Changes to a minibinder against ribosomal protein uL29

The target was large ribosomal subunit protein uL29 from Streptococcus oralis SK313.

Target sequence: MKLNEVKEFVKELRGLSQEELAKRENELKKELFELRFQAATGQLEQTARLKEVKNKSLVSKQFNLKRNNRLGKEKFQWNAIIVKFLLDVLYLTKWTRQSQL

Starting minibinder: SNAEEAQQRINRIILRRIIDLAEELIRIIEAFYQMVPEEHEEEVLYLLVQANNLLDEVQEVEEGDDPITASFLMRALDALKRIGKDLLEIANQ

Folding the sequences together gives this model.
Amino acid sequence: MKLNEVKEFVKELRGLSQEELAKRENELKKELFELRFQAATGQLEQTARLKEVKNKSLVSKQFNLKRNNRLGKEKFQWNAIIVKFLLDVLYLTKWTRQSQL
Amino acid sequence: SNAEEAQQRINRIILRRIIDLAEELIRIIEAFYQMVPEEHEEEVLYLLVQANNLLDEVQEVEEGDDPITASFLMRALDALKRIGKDLLEIANQ
Repeated sequence: MKLNEVKEFVKELRGLSQEELAKRENELKKELFELRFQAATGQLEQTARLKEVKNKSLVSKQFNLKRNNRLGKEKFQWNAIIVKFLLDVLYLTKWTRQSQL
Repeated sequence: SNAEEAQQRINRIILRRIIDLAEELIRIIEAFYQMVPEEHEEEVLYLLVQANNLLDEVQEVEEGDDPITASFLMRALDALKRIGKDLLEIANQ
């Protein structure tokens, strides 16, 4: 999914009631299961649809989780956590370069 | 050859570490999304989609029998770096 596609889908979800959102999420889960079954049995013709439905299911899940657990904005040390992750990526990048023939 | 086989074993170790980092990044993004202001929600969800697509791609390569190339490993690491940097920029706002 491109950024504009994510924005449009989130706009759609924002317009749903809590009940409608739960129904939408269940519909996406059901479709994802059916597409995964079709892929596993060699029946799926359009693999792009599987990825699209997977991405929408992921977005819907996180959106619904946040709506149901609305927390106030809290200061947290996110920059430290993300910087540590980036340092780990940097270290692995350097090791990868040095290990290649 | 033995050199190529040794290189593939090294590349599989690196790929496993990339998968671990992608999984960690996804956990970070999911947690960050719960606390991010509404104005940044779509961008963070986009980064989550990108991280999950990367995880799918690298897991597919790990499960497959094709040779793991240096170029693939470097592109996956660059994608992790880009997603993490974009997330950091949002976190600093």

All structures and effects on binding described here were computed, and none was measured.

The first step changed the binder's E to Q at position 38 and N to L at position 52, both in helix 2. E38 had formed a salt bridge with target R14, and N52 had rested against target L58. Predicted affinity was essentially unchanged, so the starting design remained the parent. Q38 still touched R14 and L52 also reached target K54, suggesting that this salt bridge was dispensable or its loss offset.

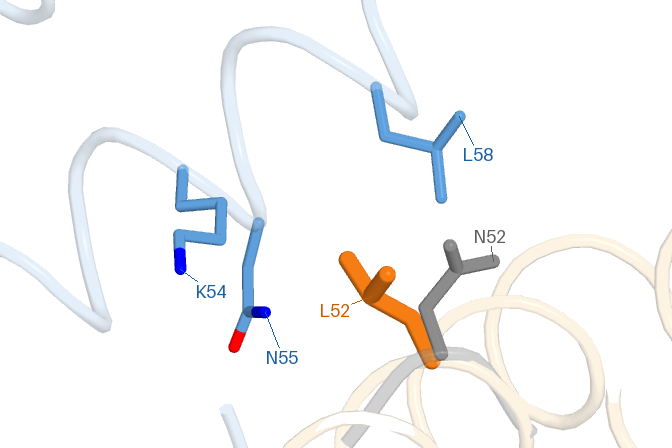
N to L at position 52 beside target K54, N55 and L58, with the old side chain gray, the new one orange and target residues blue. The close-ups each come from a single predicted structure, whose polar contacts are dashed; the text goes by what most predictions agree on, which may be fewer bonds.

Next came I to T at position 10 and L to M at position 87. I10 had grazed target W95 and S99, while L87 lay against target I82. The pair was predicted to be harmless but was not kept. T10 brushed only S99, and methionine apparently covered I82 much as leucine had.

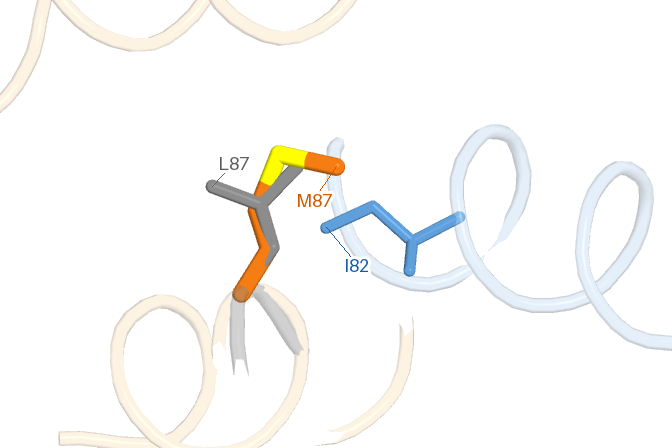
L to M at position 87, with target I82.

Step three combined E to R at position 42 with K to I at position 85. E42 had touched target K7 and V10 and paired with target R14; K85 had just reached target L86. Predicted affinity was lower, and the parent stayed. I85 settled against L86, but R42 brought positive charge close to R14, so repulsion in place of a salt bridge was the likely cost.

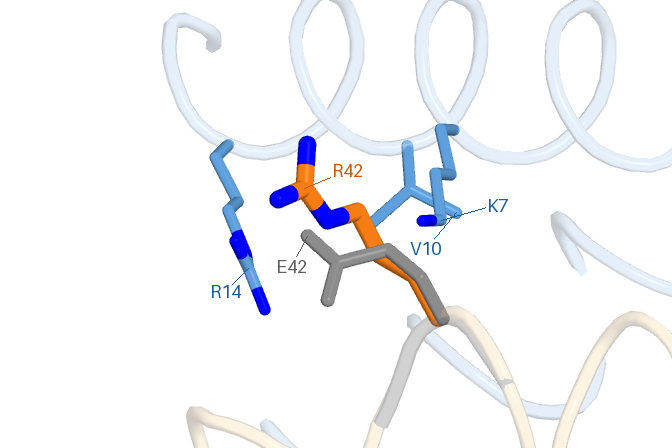
E to R at position 42, among target K7, V10 and R14.

Step four changed A to G at position 70, which had contacted target Q100, and K to E at position 85, near target L86. The variant came out level in the prediction and was set aside. G70 kept little contact with Q100, while E85 met L86 and binder K81 met target L90, perhaps an even trade.

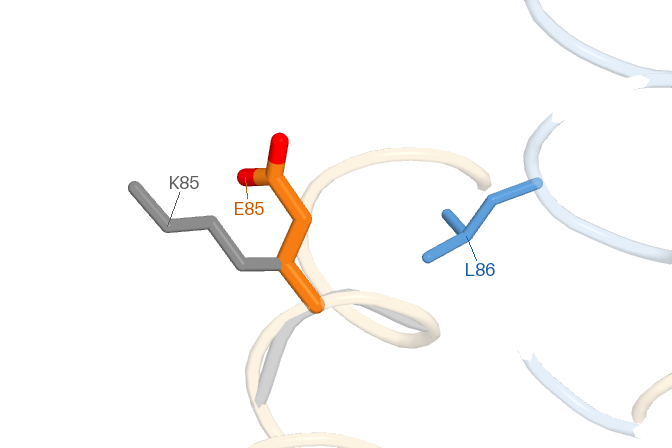
K to E at position 85, next to target L86.

In step five, the changes were V to L at position 49 and Q to H at position 50. V49 had sat against target N55, and Q50 had skimmed target M1. Expected binding was about the same, leaving the parent in place. L49 extended to target M1, L58 and V59, while H50 had no lasting partner. Binder L48 lost L58, so contact may have been partly redistributed.

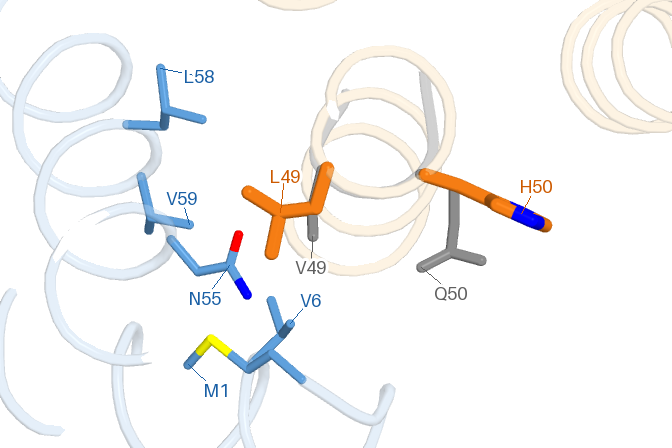
V to L at position 49 and Q to H at position 50, with target M1, N55, L58 and V59.

Step six brought I to Q at position 14 and E to P at position 41. I14 had nestled against target L92, W95 and T96, and E41 had formed salt bridges with target R14 and K66. This design was predicted to bind more weakly and was dropped. Q14 hydrogen-bonded to T96 but left L92, P41 lacked the salt bridges, and binder E38 also lost R14. Reduced hydrophobic cover, lost charge pairing or proline's effect on the helix could each have contributed.

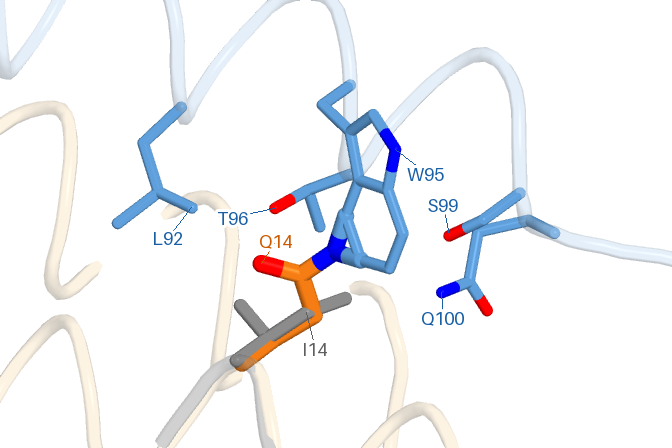
I to Q at position 14, facing target L92, W95 and T96.

Step seven changed V to L at position 36, whose backbone hydrogen-bonded to target K66, and K to Y at position 81, which lightly touched target L86 and V89. Predicted affinity held steady, and neither was adopted. L36 preserved the backbone bond, and Y81 lay across target L86, V89 and L90. Losses elsewhere, including the bridge from binder E38 to target R14, may have cancelled any gain.

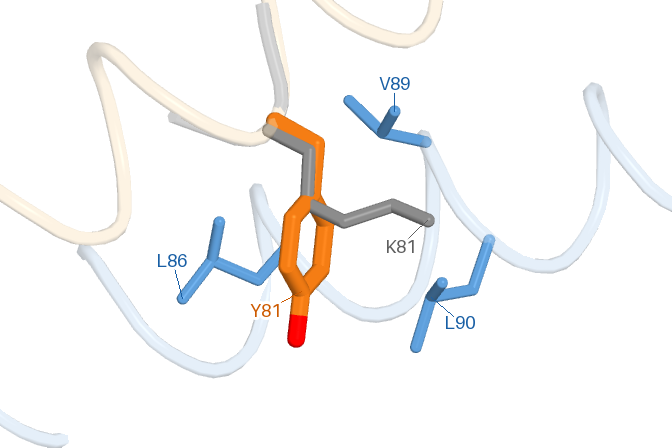
K to Y at position 81, with target L86, V89 and L90.

Then came Q to L at position 7 and L to Y at position 88. Q7 had hydrogen-bonded to the target backbone at S99 and L101; L88 had contacted target N79, I82 and V83. The prediction hardly moved, and the parent stood. Y88 kept the same partners, while L7 gave up the hydrogen bonds, hinting that these bonds to the target's tail mattered little.

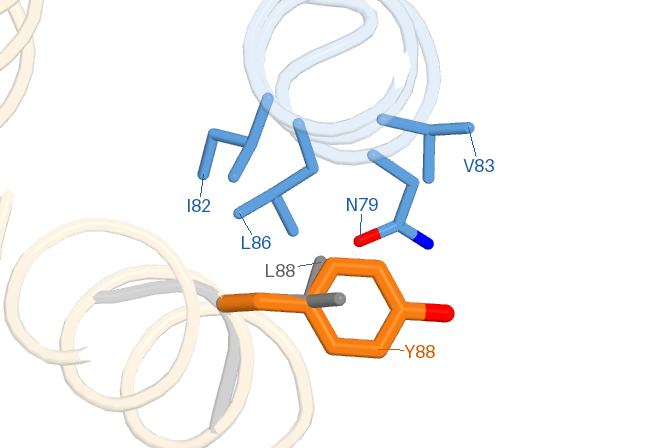
L to Y at position 88, near target N79, I82 and V83.

Step nine changed A to G at position 31 and M to R at position 35. Both old residues had touched target W78, and M35 also met target E74. Predicted affinity was higher, and this became the parent. R35 formed a salt bridge with E74 while staying against W78. G31 scarcely reached that ring, which binder I28 now contacted. The charge pair was a plausible cause, though neither change was tested alone.

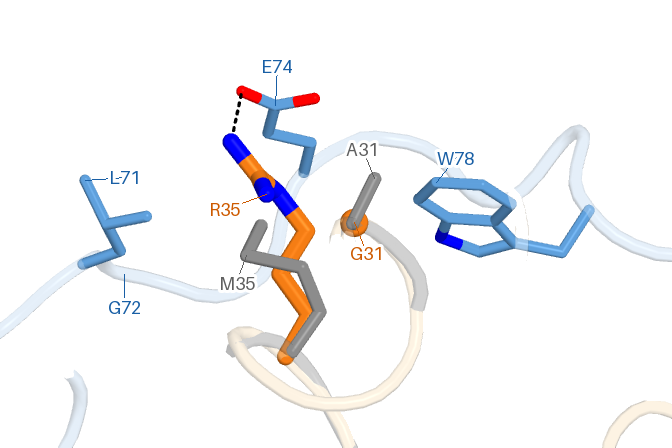
M to R at position 35 and A to G at position 31, with target E74 and W78.

Step ten tried I to V at position 10, which in this parent leaned on target W95, and Y to F at position 46, which met target K2, L3 and V6. The changes were predicted to be neutral and were not retained. V10 only grazed target S99. F46 kept the tyrosine's partners, suggesting that the ring sufficed without its hydroxyl.

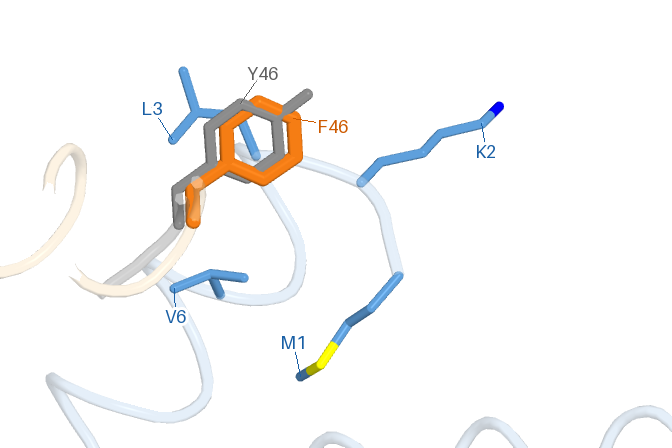
Y to F at position 46, beside target K2, L3 and V6.

Step eleven paired E to D at position 30 with Y to D at position 33. E30 had touched target Q62, while Y33 had spanned target Q62, F63 and K66, with a backbone hydrogen bond to K66. The variant was expected to be a much weaker binder and was discarded. Both aspartates hydrogen-bonded to Q62, but D33 lost F63 and K66, and the bridge from binder R35 to target E74 disappeared. Removing the aromatic ring probably unsettled this region.

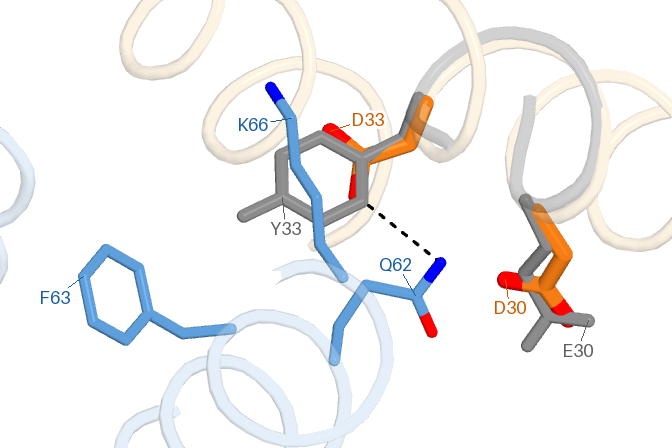
Y to D at position 33 and E to D at position 30, with target Q62, F63 and K66.

Step twelve changed Y to F at position 33, on that same patch, and N to S at position 52, which had rested on target L58. The design came out ahead in the prediction and became the parent. F33 retained the tyrosine's contacts, S52 only brushed target K54 and L58, and binder P37 picked up target K73. These small differences did not clearly explain the gain.

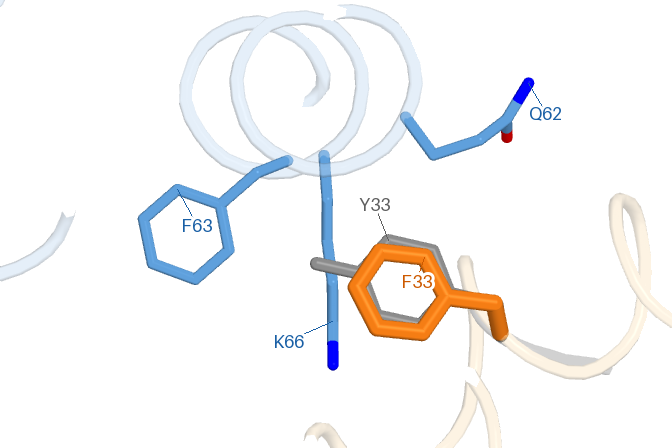
Y to F at position 33, against target Q62, F63 and K66.

Step thirteen introduced E to R at position 30 and L to R at position 48. E30 had hydrogen-bonded to target Q62, and L48 had contacted target L58 and Q62. Predicted affinity was far lower, so both were rejected. R30 touched Q62 without the bond, R48 kept only L58, and binder Q34 lost its bonds to the target backbone. Bulky positive side chains likely suited this lysine-rich target helix poorly.

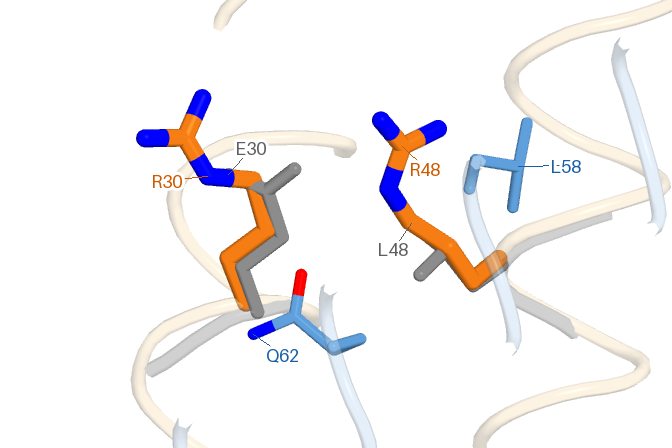
L to R at position 48 and E to R at position 30, with target L58 and Q62.

Step fourteen changed G to N at position 31, at the edge of target W78, and F to K at position 33, which had covered target Q62, F63 and K66. The pair was predicted to be very harmful and went no further. N31 reached W78, but K33 made only glancing contact with Q62 and F63, and neighboring hydrogen bonds from binder E30 and Q34 vanished. Again, losing the ring seemed the likeliest cause.

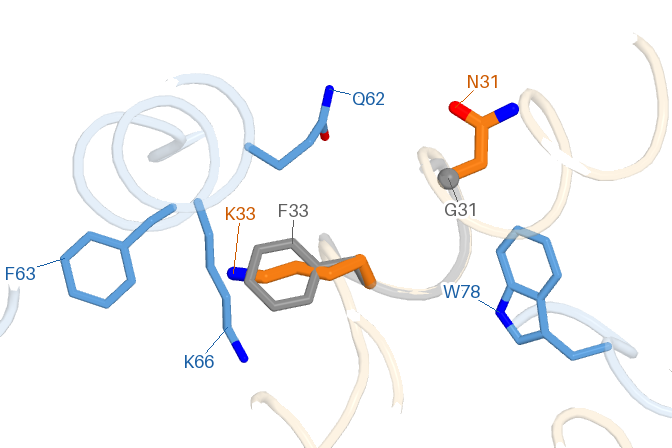
F to K at position 33 and G to N at position 31, with target Q62, F63, K66 and W78.

In step fifteen, E to Y at position 38 accompanied V to K at position 49. E38 had paired with target R14, and V49 had touched target N55. This design fell far behind the parent in the prediction and was dropped. Y38 kept a backbone bond to R14 without the salt bridge; K49 touched N55 and bonded to the backbone of target M1. Since Q38 and L49 had been tolerated, lysine near hydrophobic target L58 and V59 was a reasonable suspect, though tyrosine's bulk could not be excluded.

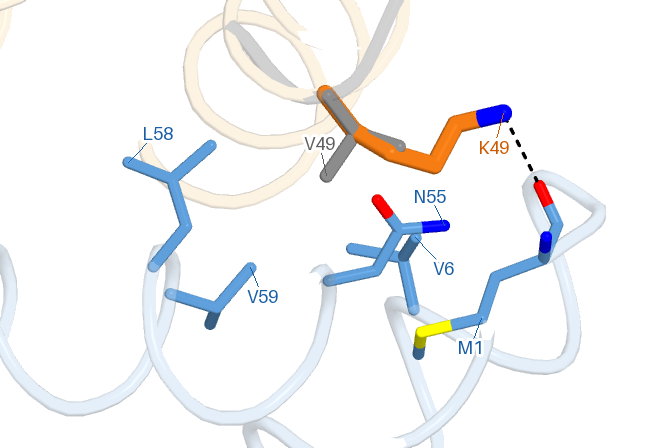
V to K at position 49, among target M1, V6, N55, L58 and V59.

Step sixteen changed I to R at position 13, which had skimmed target W95, and F to T at position 32, which had lain against target W78. Weaker binding was predicted, and the parent was kept. R13 found no stable partner. T32 still touched W78, but binder I28 lost that ring and binder F33 lost target F63, suggesting that the larger F32 had supported its neighbors.

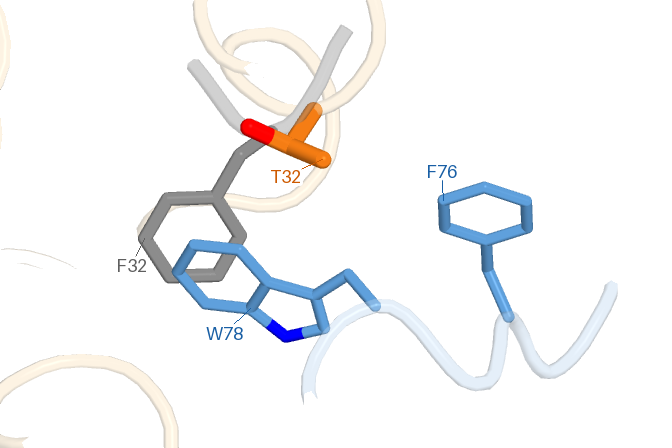
F to T at position 32, with target F76 and W78.

Step seventeen changed F to Y at position 33, against target Q62, F63 and K66, and D to E at position 66, a binder loop site without consistent target contact. Predicted affinity was similar, and neither was carried forward. Y33 made the same contacts, and E66 stayed free. Either ring therefore seemed acceptable, which cautioned against crediting step twelve to phenylalanine alone.

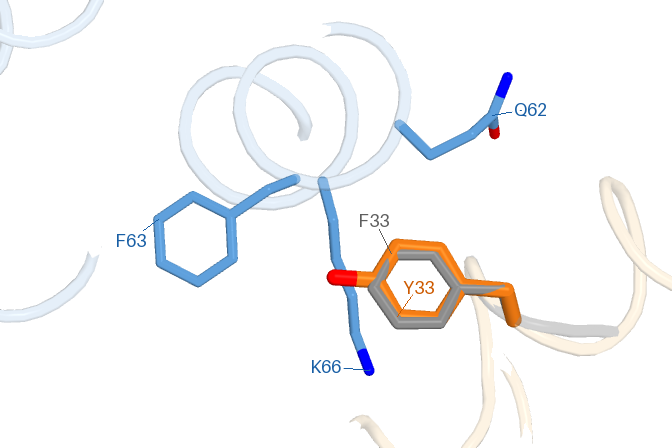
F to Y at position 33, beside target Q62, F63 and K66.

Step eighteen tried P to A at position 37 and L to I at position 87, which had touched target K73 and I82, respectively. The variant was expected to bind about as well as the parent, which stayed. A37 lost K73 while I87 held I82, implying that the loop contact was minor and that isoleucine could stand in for leucine.

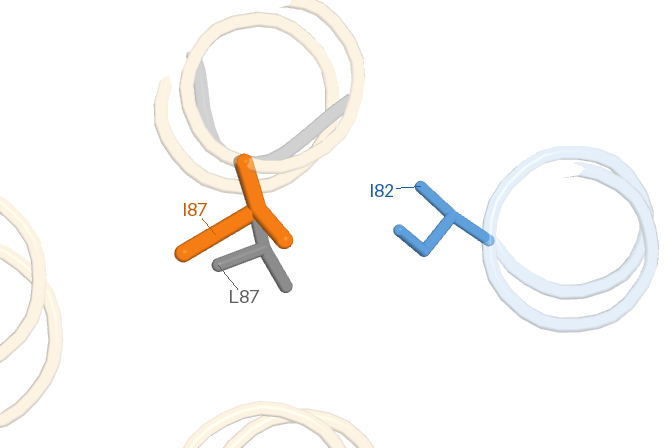
L to I at position 87, with target I82.

The best design was thus the one from step twelve, carrying G31, F33, R35 and S52. It had a confidently modelled interface and was predicted to bind much more tightly than the start.

Final sequence: SNAEEAQQRINRIILRRIIDLAEELIRIIEGFFQRVPEEHEEEVLYLLVQASNLLDEVQEVEEGDDPITASFLMRALDALKRIGKDLLEIANQ

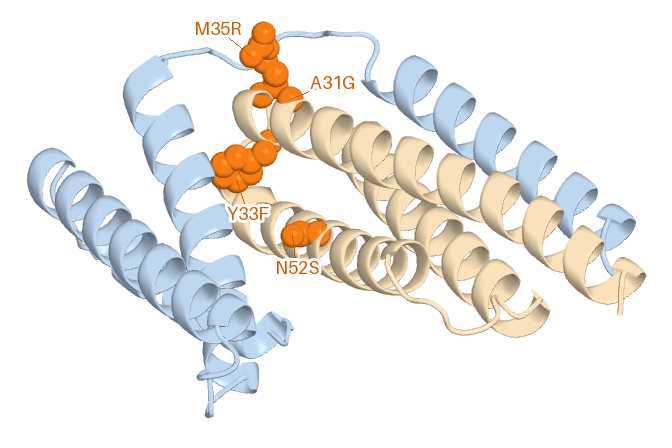
The final complex, with the target pale blue, the binder pale orange and side chains differing from the start as orange spheres.

Because changes came in pairs, preferences at single positions remained inferences. The predictions most clearly favored an aromatic ring, F or Y, at binder position 33 against target Q62, F63 and K66. Around target W78 and E74, they favored a large hydrophobic residue at 32, with glycine at 31 and arginine at 35 together. They also favored acids at 41 and 42 facing target R14, glutamate at 30 beside target Q62, and aliphatic residues at 48 and 49, with serine at 52, along the target helix from N55 to Q62. Hydrophobic binder residues, including I14, L21, I28, L77, L80 and L87, covered the target helix from W78 to T96, with position 87 accepting L, M or I. The changes to avoid, by these predictions, were charged residues at 33, positive ones at 30, 42, 48 or 49 and, less certainly, polar residues at 14 or 32, tyrosine at 38 and proline at 41.